Client: The target is a bacterial CULT domain-containing protein: METATSTSYWFRADDGRGRRRPGQPVGQGQRQEQTGPIEAIYCKVCGRVVTSRDRKIAVQGSHLHAFFNPAGIVFELGCYSLAPGCQRAGVATSDFTWFAGYLWRYALCRQCRSHLGWFFARSGHSFFGLILANLIE

My starting minibinder is: QSPEEEAQEVRAALEYHFGDDVPRDFSSFRDFLRQFAAHPNVEEVIQRGDYPDLEPAEIYIRMKDGTELDAHKVWGYLKSPGKLQ

Consultant: All the structures and changes in binding here come from computation, not measurement.

Client: What does K73Y+P81L do to the binder?

Consultant: Predicted binding is sharply reduced, with no reliable pose, so the starting design remains the current lead. Lys73, in helix 3, only grazed the target's Trp10. The loop residue Pro81 nestled against the target's Trp98, Trp104, Trp118 and Phe120. Leucine may fit that aromatic pocket less well than proline's compact ring.

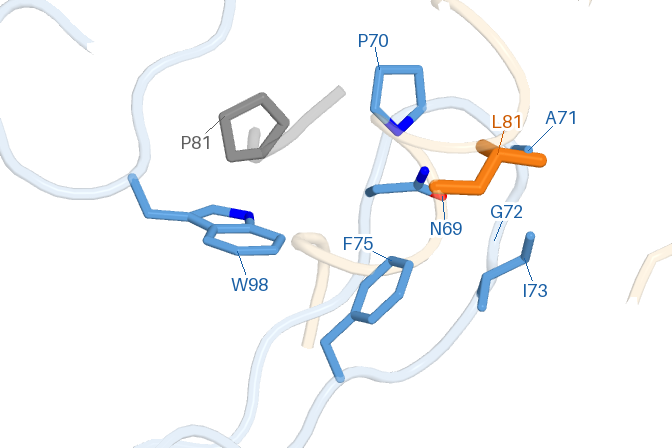
P81L overlaid on the earlier pose near the target's Pro70, Phe75 and Trp98, with the old side chain gray, the new orange and target residues blue. Throughout, dashed lines are the polar contacts of just the one model drawn; a bond that most other predictions lack is treated as absent in the text.

Client: What about R30E+Y51S+K79M+L84Q?

Consultant: The modelled interface improves, and this mutant becomes the current lead. In helix 3, Met79 keeps lysine's contacts with the target's His115 and Trp118 and adds packing on its Phe75, plausibly because an uncharged chain suits that aromatic surface. Glu30, in helix 2, barely reaches the target and Ser51, in a loop, stays clear. Gln84 gives up leucine's packing on the target's Pro70 and Phe96. The pose also shifts, so no swap gets sole credit.

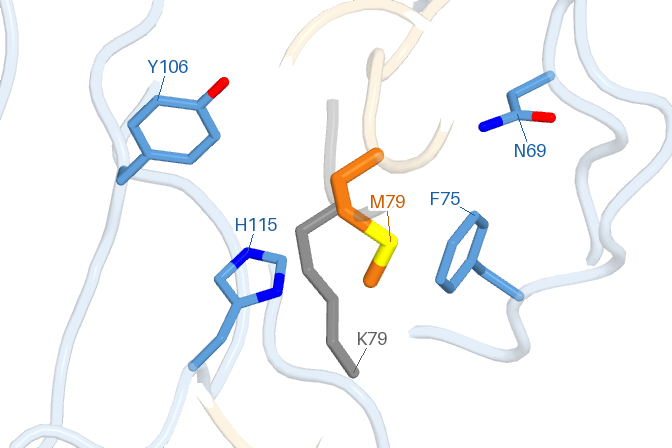
K79M beside the target's Phe75, Tyr106 and His115.

Client: And A7R+S27V?

Consultant: Predicted binding is improved, and both swaps join the current lead. Ala7, in helix 1, touched the target's Phe96; arginine's longer chain also reaches Pro70. The loop residue Val27 keeps serine's backbone hydrogen bond to the target's His115. As the pose moves, the binder's Tyr77 regains a hydrogen bond to the target's Pro70 backbone, which may contribute.

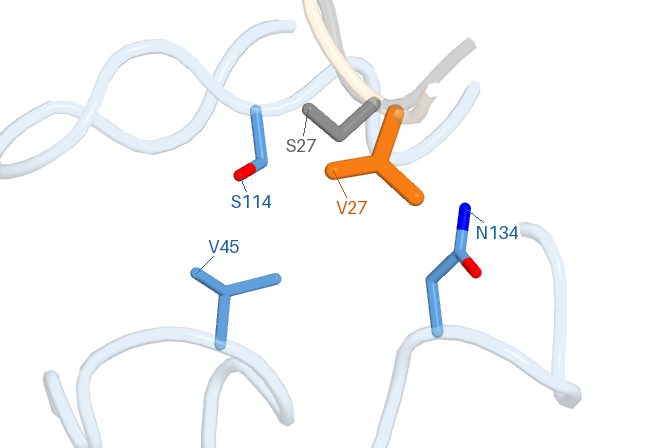
S27V near the target's Val45, Ser114 and Asn134.

Client: How does R24Y+P81N fare?

Consultant: The modelled interface deteriorates severely, leaving no dependable pose. The binder's Arg24, in a loop, only brushed the target's Ala71 and Ile73, whereas Pro81 sat among its tryptophans. A polar asparagine in that pocket is the likelier cause.

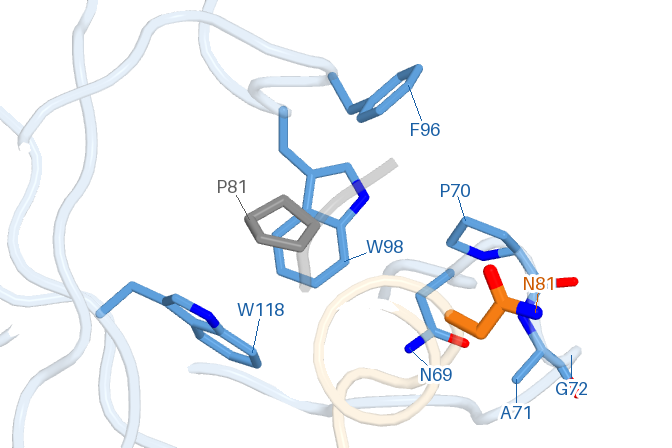
P81N overlaid on the earlier pose near the target's Phe96, Trp98 and Trp118.

Client: What happens with R7E+R24Q?

Consultant: Predicted binding is reduced. Glu7 still lies against the target's Pro70 and Phe96, while Gln24 loses arginine's faint contacts. The pose shifts and the binder becomes more negative, but the contacts alone say little about why it does worse.

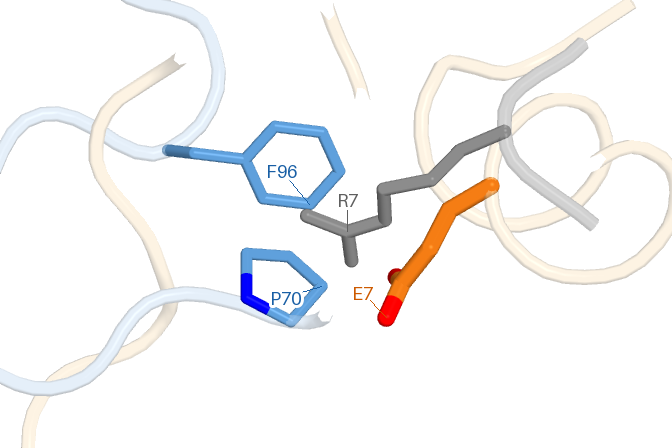
R7E beside the target's Pro70 and Phe96.

Client: And R24E+L78K?

Consultant: Here the modelled interface deteriorates greatly. Glu24 makes no lasting contact. Lys78, in helix 3, retains leucine's backbone hydrogen bond to the target's Asn69, but neighboring Tyr77 loses its bond to the target's Pro70. New charges may unsettle this stretch of the binder.

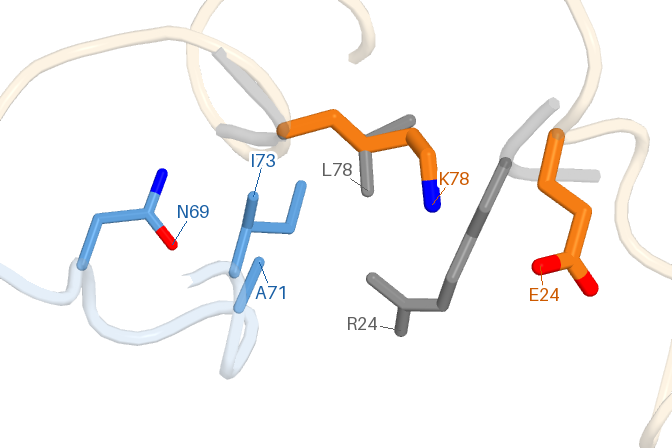
L78K+R24E near the target's Asn69, Ala71 and Ile73.

Client: What does M79L+K83R give?

Consultant: A large reduction in predicted binding. Leu79 keeps the contacts with the target's His115 and Trp118 but misses Phe75, and the binder's Trp75 comes off the target's Tyr106. The loop residue Arg83 is as peripheral as lysine was. I infer that methionine's flexible, unbranched chain fits here better than branched leucine.

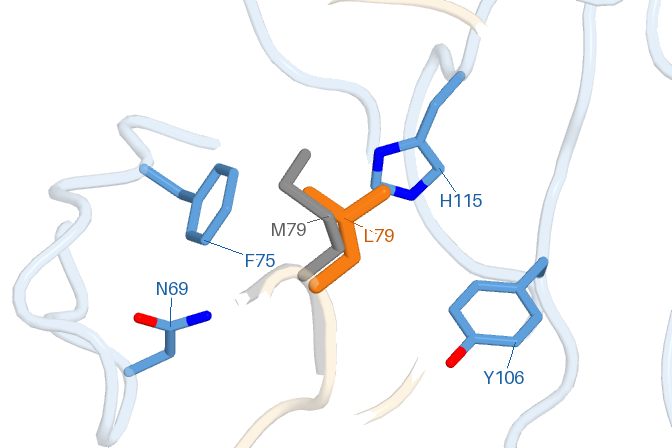
M79L beside the target's Phe75, Tyr106 and His115.

Client: How about R7W+V27I?

Consultant: The modelled interface deteriorates. Trp7 covers the target's Pro70 and Phe96, as arginine did. Ile27 keeps its backbone bond and adds packing on the target's Val45, Ser114 and Asn134. The contacts don't explain the decline, and touching more of the target is evidently no guarantee.

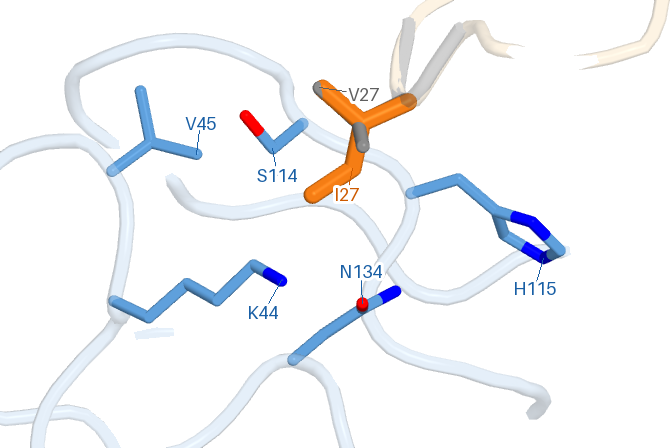
V27I among the target's Val45, Ser114, His115 and Asn134.

Client: And R48K+P56N?

Consultant: Predicted binding is improved, making this mutant the current lead. Both positions are in loops. Residue 48 stays clear of the target, and Asn56 loses proline's light touch on the target's Tyr9. However, the pose shifts and the binder's Glu55 forms a salt bridge with the target's Arg113. Removing the adjacent proline may free the loop to make it.

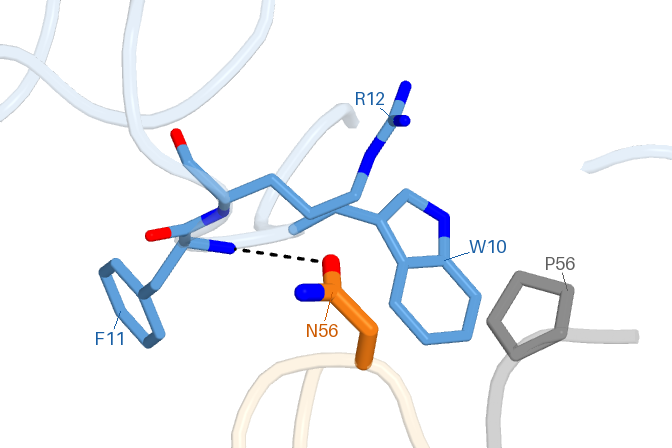
P56N near the target's Trp10, Phe11 and Arg12, with the old binder overlaid on the new pose.

Client: What comes of F32M+S80G?

Consultant: Predicted binding is essentially unchanged, so the current lead stays. Residue 32, in helix 2, is off the interface either way. In the loop, Gly80 keeps the backbone hydrogen bond to the target's Asn69 but loses serine's packing on Trp104. The binder's Tyr77 and Met79 lose hydrogen bonds, perhaps offset by Pro81 gaining the target's Phe96.

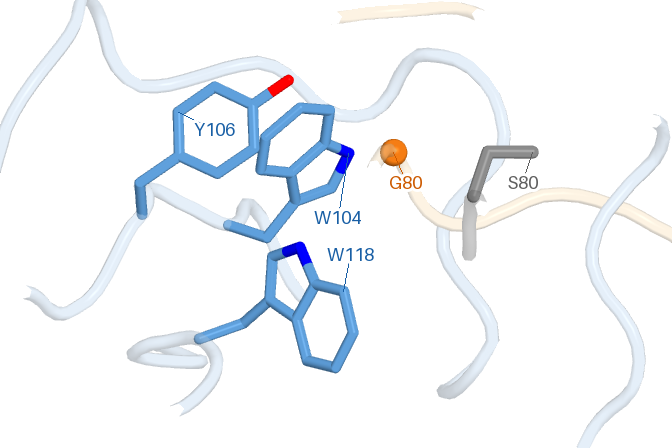
S80G beside the target's Trp104, Tyr106 and Trp118.

Client: And K64R+G76E?

Consultant: The modelled interface deteriorates. Residue 64, in a loop, has no stable contact in either form, and Glu76, in helix 3, just skims the target's Tyr106, as glycine did. A charged side chain may be awkward there, though no lost contact shows it.

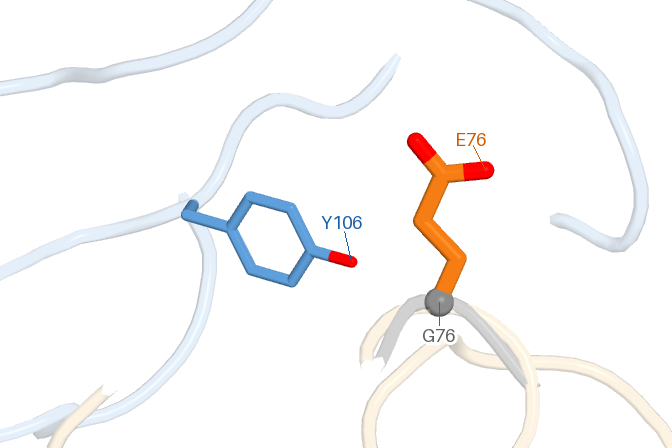
G76E near the target's Tyr106, with the old binder overlaid on the new pose.

Client: What about E6A+R7L+P81E+K83E?

Consultant: Predicted binding is drastically reduced, and no credible pose emerges. The binder's Glu6, in helix 1, and Lys83 made little or no contact, but Arg7 and Pro81 both packed on the target. Putting a negative charge at 81, among the target's tryptophans, is probably costly. Every mutant that replaces Pro81 has lost its pose, although always alongside other swaps.

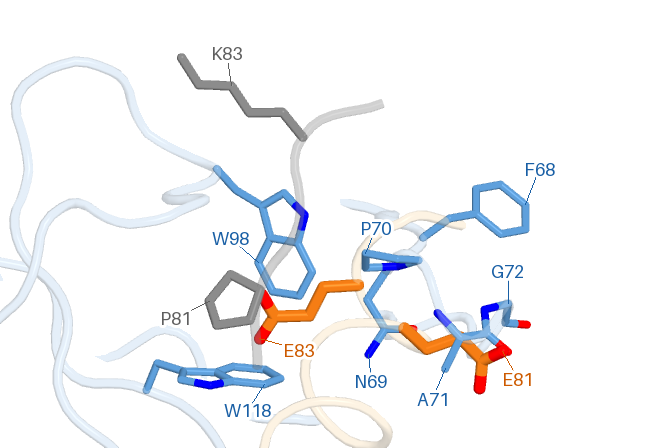
P81E+K83E overlaid on the earlier pose near the target's Phe68, Trp98 and Trp118.

Client: How does R7D+E55V+K73Y+Q84M do?

Consultant: The modelled interface deteriorates markedly. The short Asp7 keeps the target's Phe96 but loses Pro70, Val55 cannot form the salt bridge to its Arg113, and Met84 loosens glutamine's packing on its Phe68. Tyr73 makes no steady contact. These losses probably add up.

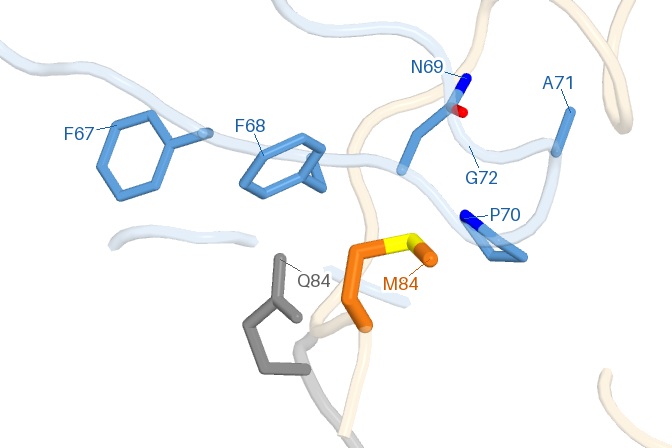
Q84M near the target's Phe67, Phe68 and Asn69.

Client: And I46F+S80G?

Consultant: There is no real change in predicted binding, and neither swap is kept. Phe46, in strand 1, newly grazes the target's Trp10. Gly80 again holds the backbone bond to the target's Asn69 while losing Trp104, which suggests that the backbone matters more than the side chain here.

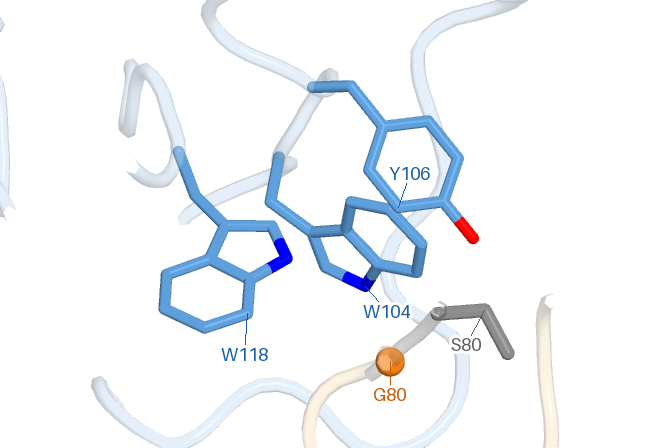
S80G near the target's Trp104, Tyr106 and Trp118.

Client: What does P3L+R24F do?

Consultant: Predicted binding is reduced. Leu3, in helix 1, rests on the target's Asp95 and Phe96, as proline did. In the current lead, Arg24 hydrogen-bonds to the target's Ala71 backbone; phenylalanine trades that for packing on Ile73, possibly a poor exchange.

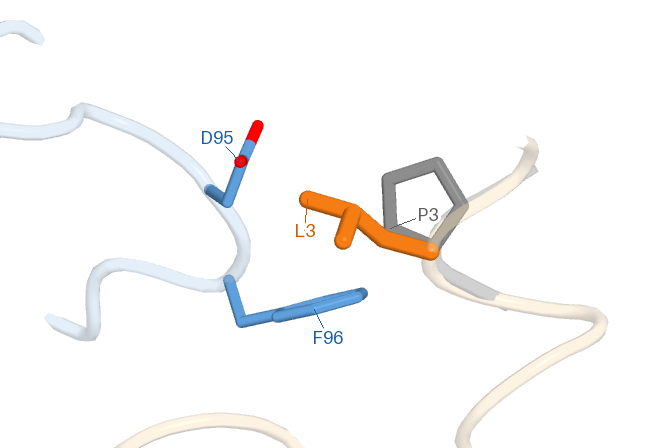
P3L beside the target's Asp95 and Phe96, with the old binder overlaid on the new pose.

Client: How about Y60R+H72W?

Consultant: The modelled interface deteriorates. Tyr60, in strand 2, packed against and hydrogen-bonded to the target's Glu2, and arginine does neither despite its complementary charge. Trp72, in helix 3, reaches the target's Trp10 and Phe11 where histidine had no firm contact, but apparently doesn't compensate.

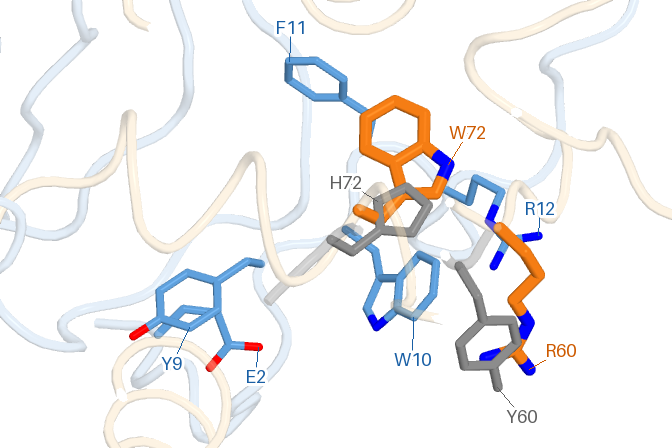
Y60R+H72W near the target's Glu2, Trp10 and Phe11.

Client: And R7Y+V27L?

Consultant: Predicted binding is reduced. Tyr7 retains packing on the target's Pro70 and Phe96. Leu27 keeps its backbone bond but leans on the target's Val45 instead of Ser114. As with R7W+V27I, an aromatic at 7 comes with a larger residue at 27, so either could be responsible.

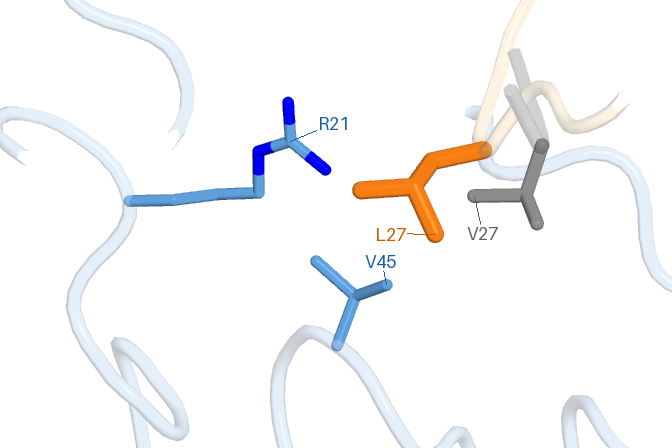
V27L near the target's Arg21 and Val45, with the old binder overlaid on the new pose.

Client: Which design comes out best overall?

Consultant: The current lead, carrying A7R+S27V+R30E+R48K+Y51S+P56N+K79M+L84Q. Its predicted binding is greatly improved over the start, and its interface is confidently modelled.

Its sequence is: QSPEEERQEVRAALEYHFGDDVPRDFVSFEDFLRQFAAHPNVEEVIQKGDSPDLENAEIYIRMKDGTELDAHKVWGYLMSPGKQQ

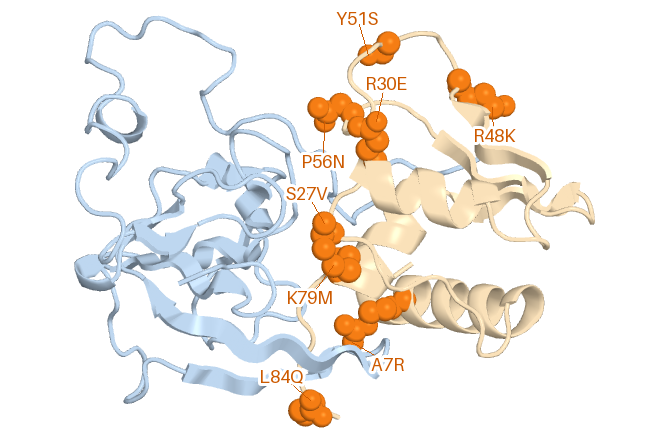
The final complex, with the target pale blue, the binder pale orange and side chains that differ from the start as orange spheres.

Client: So what does this target want from a binder?

Consultant: The predictions favor a core built from the end of helix 3 and the following loop. Proline at 81 sits among the target's Trp98, Trp104 and Trp118, and methionine at 79 lies on its Phe75 and His115. The binder's aromatic Trp75 and Tyr77 pack alongside, while the backbones of 78 to 80 and 82 supply hydrogen bonds. Position 80 tolerates serine or glycine.

Around that core, they favor Pro3 and a long arginine at 7 against the target's Phe96, and a compact valine at 27. Polar links come from the binder's Arg24 to the target's Ala71, Glu55 to its Arg113, and Tyr60 to its Glu2.

They argue against replacing Pro81 or Arg24, putting leucine at 79, adding charge at 76 or 78, placing acids at 7, or adding bulk at 7 and 27 together. Since swaps always came in combination, each of these single-position preferences is an inference.